Mutating a nanobody against the GGDEF domain of CdgI

The target is the GGDEF domain of the probable diguanylate cyclase CdgI from Escherichia coli.

Target sequence: KDFCVMLVDINQFKRINAQWGHRVGDKVLVSIVDIIQQSIRPDDILARLEGEVFGLLFTELNSAQAKIIAERMRKNVELLTGFSNRYDVPEQMTISIGTVFSTGDTRNISLVMTEADKALREAKSEGGNKVIIHHI

Starting nanobody, numbered sequentially rather than by an antibody scheme: EVQLVESGGGLVQPGRSLTLSCAASGSINDNDYVGWYRQAPGKQRELVAAILFDFTAYADSVKGRFTISRDNAKNSIYLQMNSLRPEDTALYYCARAGEFSNEMKYWGQGTQVTVSS

In silico complex, binder last:
């Protein structure tokens, strides 16, 4: 079956901790997680991987749908942490998303995670606040 | 803004075209995630087309034949269906996601499309 893995990184998170302290950084982290959780479907899987990086697993979608989901998630973080007053964070936050879409023939989890990481690094190298999709 | 009403369904011959319309009781704008789903007898409801900003998504079975569009001034979503086939026969639903959500929350009652000679 087709599936999609997304890696999400909170842009500028180390600077937030340095400027505002770890208590504020934790509040930002919780806020971003809440926005991501409300942006996805109830059966989608969200997990914290390392630091400010999160992983998501989606099934039963095609690559164009994955693009829409990722872009809406990215935009929600930008909008809800801005002047919308939905979250009490010290400044507008953005995220970068590296996405791998697979037709389900892949049996190599390491390859999937490696390609998602490559896509995430590409998103960050292009200035962040972006979605990059790789197919395998 | 709780109501979606589909129209434009009907009986058509294979190869013909049909335009479905979905009128929303509330405003629709570019940041609303909206789409068309269909359910054939004995099958699960499946995505046909969706739109968010300038991004569109289509089921593989309808790519190149169907086009989704949105008219914000009329609070309406459209599905242009060309080159219709018998397997497109289904009850077609308009759907709208909740605010800031990718989960479709609001659904119309559906309009029947039957493709038969």
């Amino acid at each position: 079956k087709d599936f999609c893995v997304m890696l999400v990184d909170i842009n500028q998170f180390k600077r937030i901790n340095a400027q505002w302290g770890h208590r504020v950084g934790d509040k930002v982290l919780v806020s971003i997680v809440d926005i991501i959780q409300q942006s996805i479907r109830p059966d989608d899987i969200l997990a914290r991987l390392e630091g400010e990086v999160f992983g998501l697993l989606f099934t039963e979608l095609n690559s164009a749908q994955a693009k829409i989901i990722a872009e809406r998630m990215r935009k929600n973080v930008e909008l809800l942490t801005g002047f919308s007053n939905r979250y009490d964070v010290p400044e507008q936050m953005t995220i970068s998303i590296g996405t791998v879409f697979s037709t389900g023939d892949t049996r190599n989890i390491s390859l999937v995670m490696t390609e998602a990481d490559k896509a995430l690094r590409e998103a960050k190298s292009e200035g962040g606040n972006k979605v990059i999709i790789h197919h395998i | 803004e709780v109501q979606l009403v589909e129209s434009g369904g009907g009986l058509v011959q294979p190869g013909r075209s049909l335009t479905l319309s979905c009128a929303a009781s509330g405003s629709i704008n570019d940041n609303d995630y909206v789409g068309w789903y269909r359910q054939a007898p004995g099958k699960q409801r499946e995505l046909v087309a969706a739109i968010l900003f300038d991004f569109t998504a289509y089921a593989d079975s309808v790519k190149g034949r169907f086009t989704i569009s949105r008219d914000n001034a009329k609070n309406s979503i459209y599905l242009q269906m060309n080159s219709l086939r018998p397997e497109d026969t289904a009850l077609y639903y308009c759907a709208r996601a909740g605010e800031f959500s990718n989960e479709m929350k609001y659904w119309g009652q559906g309009t029947q499309v039957t493709v038969s000679s």

All structures and binding outcomes described here come from a predictive model, not from measurement.

What do T56L and A57L in the nanobody's CDR2 do? They are predicted to diminish binding, so the starting sequence remains the working design. Originally, Thr56 grazes target Ala64 and Ile68, while Ala57 rests against target Ala64 and Gln65. With both leucines, the model cannot place the nanobody reliably. They may be too bulky so close to this helix, though either could be responsible.

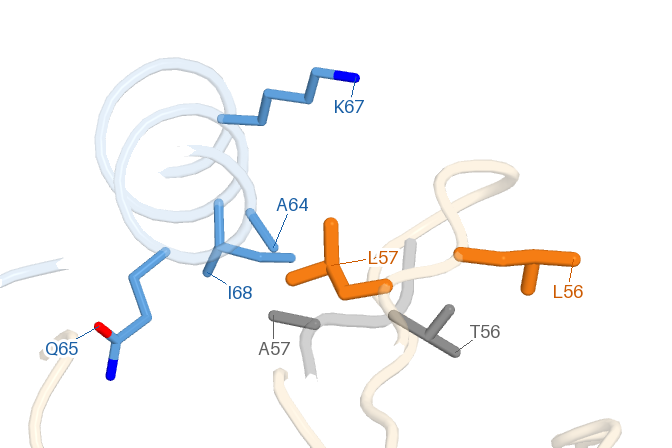
T56L and A57L beside target Ala64, Gln65, Lys67 and Ile68, with old side chains gray, new ones orange and target residues blue. Dashes in these pictures mark polar contacts in a single prediction; the text goes by what most predictions agree on, which may be fewer bonds.

How does Y33L in CDR1 fare? Predicted affinity is much higher, and the mutation enters the working design. Tyr33 lies against target Ile68 and Arg72, whereas leucine keeps only Ile68, a good match for an aliphatic side chain. Binder Ala50 now also meets Ile68, Leu47 reaches target Ala64, and Asn31 gains a hydrogen bond to Arg72, although Asn102 loses its backbone-to-backbone bond with target Ser39. The smaller residue may let its neighbours settle closer in this design.

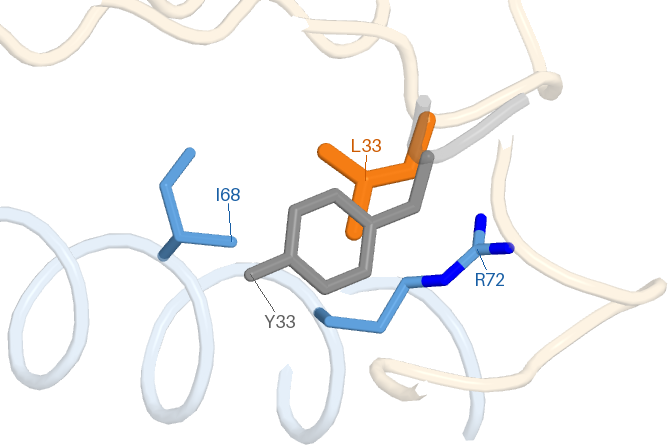
Y33L with target Ile68 and Arg72.

What follows from F53D and F55V in CDR2? The modelled interface improves slightly, and both are carried forward. Phe53 touches target Lys75 and Leu79; aspartate gives up the leucine but adds a salt bridge to the lysine. Phe55 covers target Lys67, Ile68 and Glu71, while valine meets only Glu71, and the backbone of binder Thr56 now bonds to Lys67. Charge pairing and a closer backbone approach could both help, but this step does not separate them.

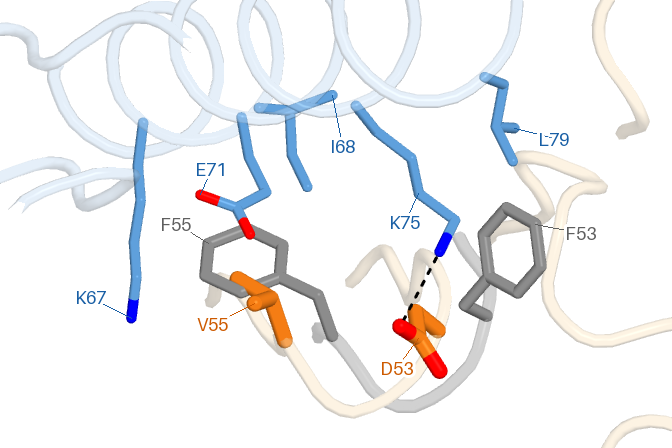
F53D and F55V with target Lys67, Ile68, Glu71, Lys75 and Leu79.

What is the effect of N31W in CDR1 with A59L in CDR2? Predicted affinity is about the same, and neither is kept. Tryptophan preserves Asn31's backbone hydrogen bond to target Arg72 but loses its bond to target Lys75 and its contact with Leu79. Ala59 only brushes target Ala64, whereas leucine leans on target Asn62. Binder Asp54 also gains a salt bridge to Lys75, so gains may offset losses.

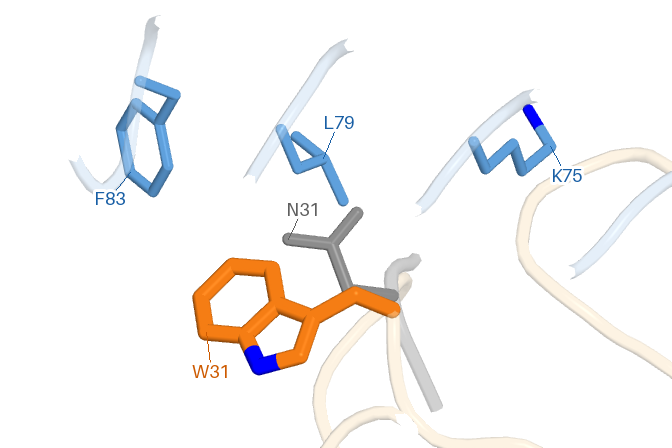
N31W with target Lys75, Leu79 and Phe83.

How do N31E in CDR1 and V55T in CDR2 compare with the working design? The variant is expected to bind about equally well and is set aside. Glu31 retains the contacts with target Arg72 and Leu79, but loses the hydrogen bond to target Lys75 and forms no salt bridge in its place. Threonine, similar in shape to valine, stays on target Glu71 and adds Lys67. The bond from binder position 31 to Arg72 uses the backbone, which may explain the tolerance for different side chains.

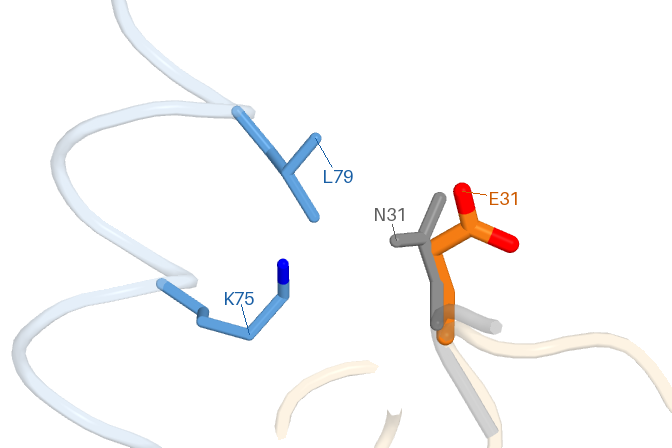
N31E with target Lys75 and Leu79.

What happens with A97G and E99R in CDR3? The nanobody is far less likely to bind, by the model, and both are discarded. Ala97 has only a marginal contact with target Arg72, and glycine has no lasting one. Glu99 forms a salt bridge with target Arg86, which arginine replaces with a meeting of positive charges. Repulsion is a plausible cause, and glycine may also loosen the loop. A new salt bridge from binder Glu103 to target Arg41 does not compensate.

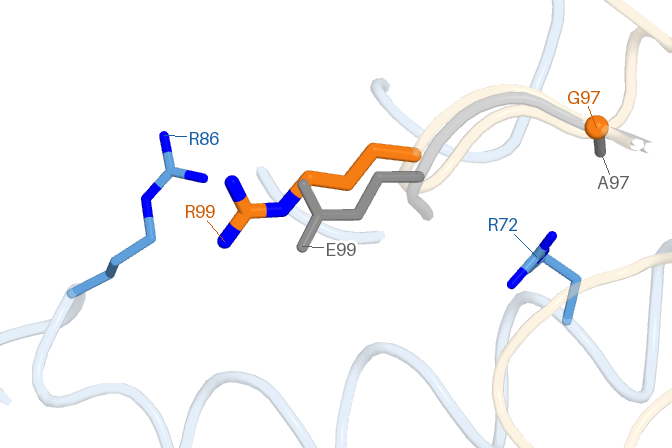
A97G and E99R with target Arg72 and Arg86.

What about L33S in CDR1 with A57E in CDR2? Predicted affinity is much lower, so the working design stands. Leu33 and Ala57 both contact target Ile68, and Ala57 also meets target Ala64 and Lys67. The mutant has no dependable bound arrangement to inspect. Serine probably removes useful nonpolar surface, while glutamate may force a larger, charged group into a tight space.

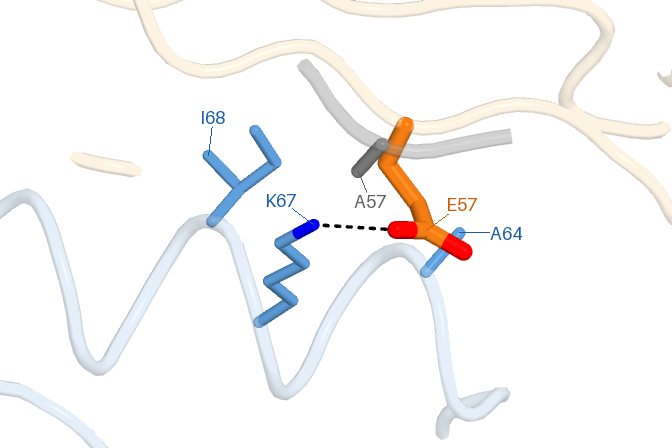
A57E with target Ala64, Lys67 and Ile68.

How does the design respond to L52N in CDR2 and S101D in CDR3? It is expected to be a far weaker binder, and the pair is dropped. Leu52 lies along target Glu71 and Arg72, and the backbone of Ser101 bonds to that same arginine. Afterwards the nanobody's placement is uncertain. Added polarity on either side of Arg72 may disturb its fit, but the mutations cannot be judged separately.

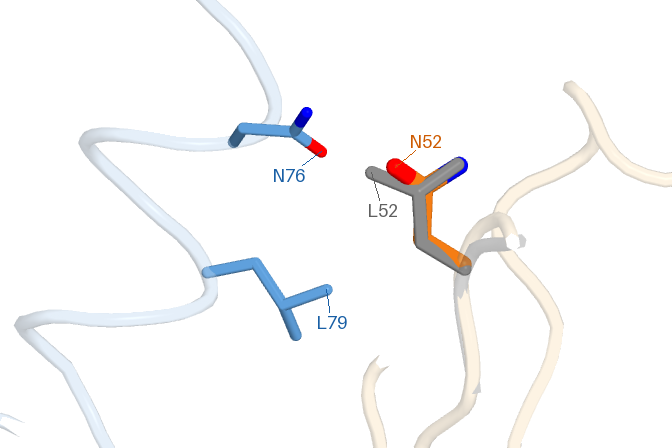
L52N, with the old binder laid onto the new pose, near target Asn76 and Leu79.

What does V55F in CDR2 do alone? The modelled interface deteriorates, and valine stays. Phenylalanine extends beyond target Glu71 to Lys67 and Ile68, but binder Thr56 and Ala57 lose their contacts with Lys67, and Asn31 loses its bond to target Lys75. Binder Lys63, in the framework, also comes near the positive Lys67. The ring seems to gain its contacts at its neighbours' expense.

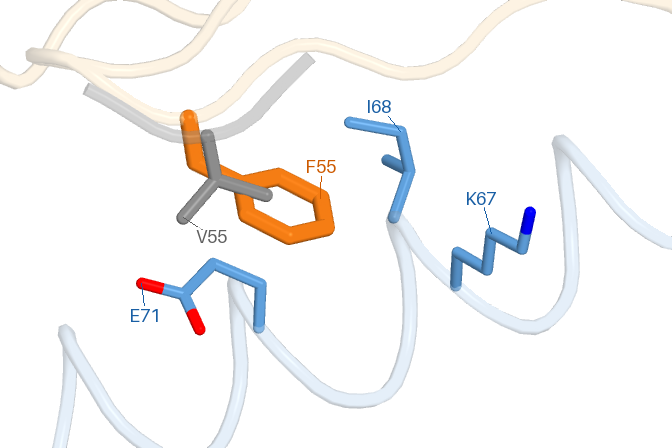
V55F with target Lys67, Ile68 and Glu71.

What if V55F comes with N102V in CDR3? The pair is predicted to boost binding, and both join the working design. Phe55 makes the same contacts as in the previous step. Asn102 bonds to the backbone of target Ser39 and touches Ile69 and Arg72; valine gives up that bond and nestles among target Ser39, Ile40, Ile69 and Arg72. Since V55F alone is unfavourable, the credit goes to N102V, probably because a nonpolar side chain suits a site lined by isoleucines.

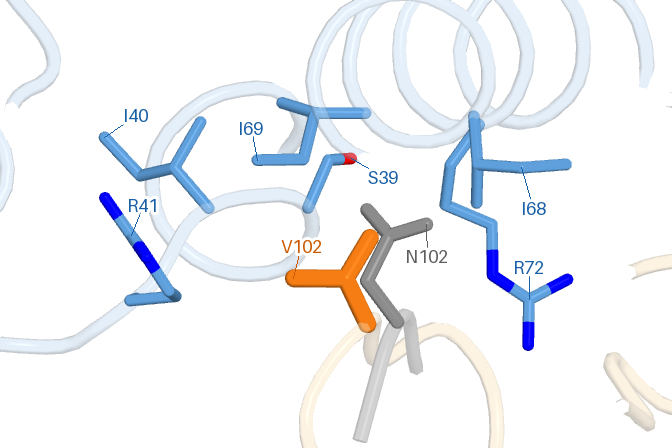
N102V with target Ser39, Ile40, Arg41, Ile68, Ile69 and Arg72.

Where do N31Q in CDR1 and A57D in CDR2 lead? They are predicted to diminish binding sharply and are not retained. Gln31 keeps the backbone bond to target Arg72, trading the side-chain bond for contact with target Leu79. Asp57 forms a salt bridge with target Lys67 but abandons alanine's contacts with Ala64 and Ile68, and binder Glu99 loses its bridge to target Arg86. Given the earlier tolerance at position 31, a charge beside this nonpolar patch is the likelier cause.

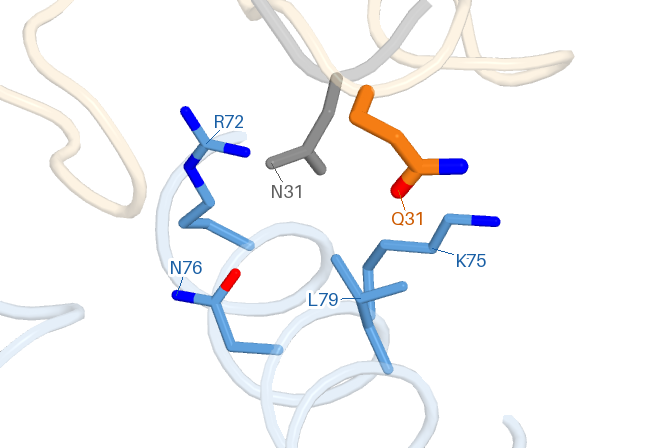
N31Q with target Arg72, Lys75, Asn76 and Leu79.

What comes of L33Y in CDR1 and D53F in CDR2, both returns to starting residues? Predicted affinity hardly moves, and Leu33 and Asp53 remain. Tyrosine touches target Ile68 as leucine does, and phenylalanine stays on target Lys75 without the salt bridge. Binder Ala50 loses Ile68 while Leu52 gains it, and the Tyr58 backbone bonds to target Asn62. These contacts do not explain why leucine's earlier large advantage is absent; it may depend on the surrounding sequence.

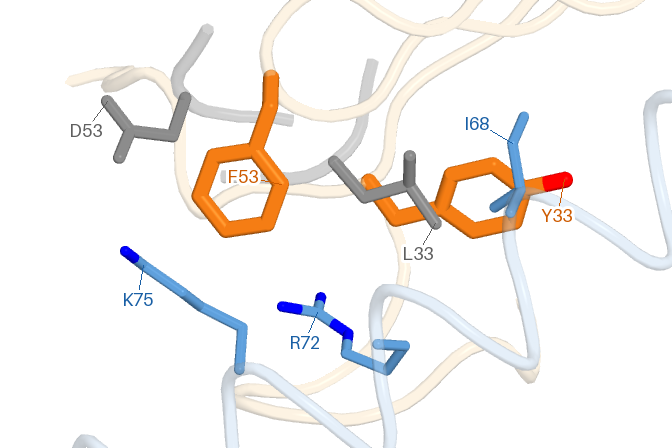
L33Y and D53F with target Ile68, Arg72 and Lys75.

How does L52K in CDR2 affect the design? By the model, binding becomes much less likely, so leucine is kept. Leu52 sits against target Glu71, Arg72 and Lys75, and with lysine no trustworthy complex emerges. Although Glu71 offers an opposite charge, burying an amine next to Arg72 and Lys75 is probably too costly.

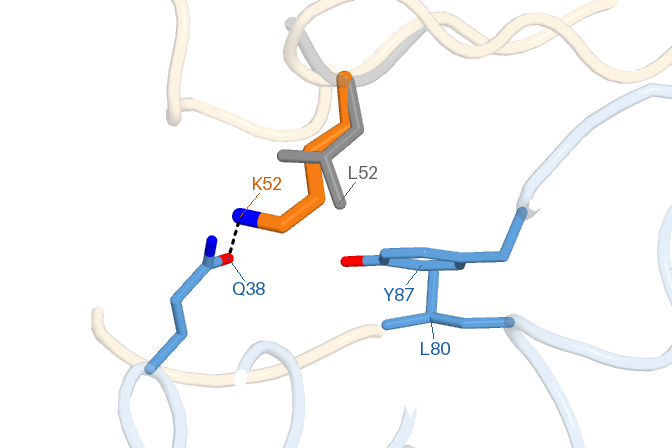
L52K, with the old binder laid onto the new pose, near target Gln38, Leu80 and Tyr87.

What results from F55Q and A57V in CDR2? The modelled interface deteriorates greatly, and neither is adopted. Glutamine keeps target Glu71 but loses the ring's contacts with Lys67 and Ile68. Val57 meets target Ala64, Lys67 and Ile68 just as alanine does. Valine and threonine at position 55 manage without Ile68, so the contacts do not account for so large a drop. Crowding at position 57 is one possibility.

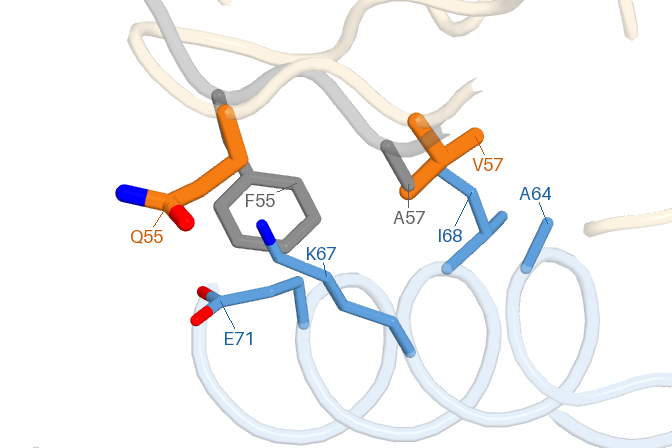
F55Q and A57V with target Ala64, Lys67, Ile68 and Glu71.

How do L52A and Y58M in CDR2 turn out? The variant is about as likely to bind, by the model, and the working design is unchanged. Alanine gives up leucine's packing and only skims target Arg72, while either residue at position 58 scarcely reaches target Ala64. Binder Asp53 switches its salt bridge from target Lys75 to Arg72, perhaps compensating. At position 52, staying nonpolar may matter more than size.

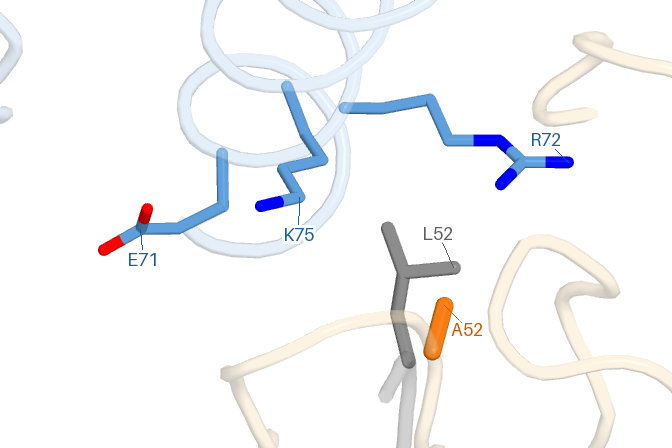
L52A with target Glu71, Arg72 and Lys75.

What do F100K and E103Y in CDR3 bring? The nanobody is expected to be a stronger binder, and both are carried forward. Phe100 lies against target Asn76, Leu80 and Arg86. Lysine keeps Leu80 and the backbone bond to Asn76, and adds hydrogen bonds to target Gln38 and Ser39, though its charge sits near Arg86. Glu103 touches only target Pro42, whereas tyrosine spreads over target Ile40, Arg41 and Asp44 and bonds to the aspartate. The added bonding and packing probably outweigh the repulsion, but each mutation's share is unknown.

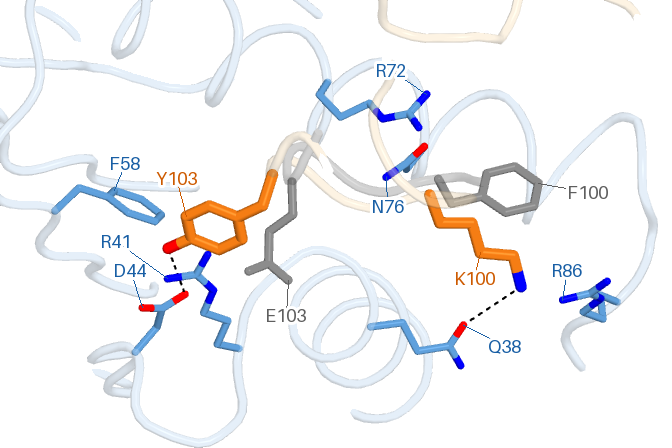
F100K and E103Y with target Gln38, Arg41, Asp44, Asn76 and Arg86.

What is the outcome of A59Y in CDR2? Predicted affinity is essentially unchanged, and alanine stays. Ala59 is just within reach of target Asn62 and Ala64, and tyrosine settles on Asn62, as leucine does in an earlier step. Extra contact at this edge appears to add little.

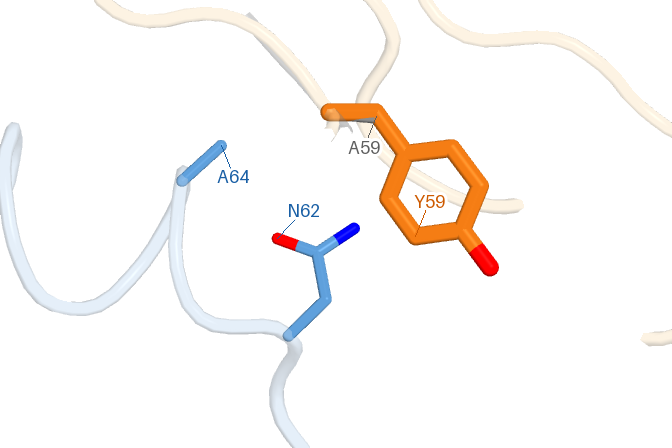
A59Y with target Asn62 and Ala64.

The best design overall carries Y33L, F53D, F100K, N102V and E103Y, with position 55 back at phenylalanine. Its interface is modelled with confidence, and its predicted affinity is far higher than that of the start.

Final sequence: EVQLVESGGGLVQPGRSLTLSCAASGSINDNDLVGWYRQAPGKQRELVAAILDDFTAYADSVKGRFTISRDNAKNSIYLQMNSLRPEDTALYYCARAGEKSVYMKYWGQGTQVTVSS

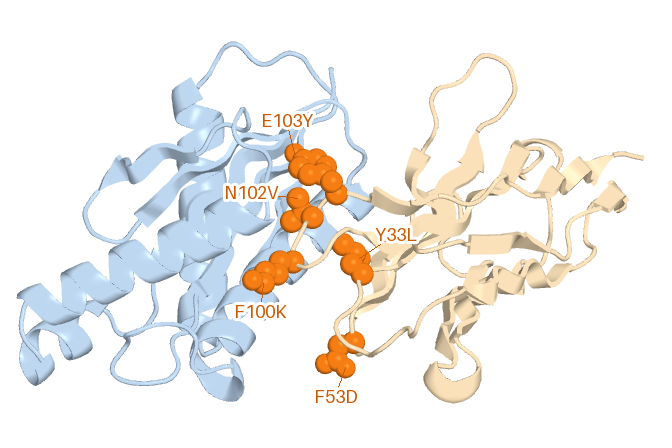
The whole final complex, with the target pale blue, the binder pale orange and side chains that differ from the start as orange spheres.

The predictions favor a binder that fits closely along the target helix bearing Ile68, Ile69 and Arg72. Binder positions 31, 98 and 101 hold Arg72 through their backbones, while nonpolar side chains surround it. Valine at 102 and leucine at 33 have the clearest support, although the leucine's advantage seems to depend on context. Position 52 takes leucine or alanine, and 57 appears to need alanine, though every replacement there comes with a second mutation. At 55, valine beats phenylalanine in the direct comparison, even though the best design carries the ring. Around this core, the predictions favor binder Asp53 near target Lys75, at most modestly, and Lys100 with Tyr103 reaching the target stretch from Gln38 to Asp44.

They disfavor lysine at 52 and, on evidence from paired mutations, polar replacements such as Ser33 and Asn52, bulk or charge at 57, and arginine at 99 facing target Arg86. Larger side chains at binder positions 31 and 59 bring no predicted gain.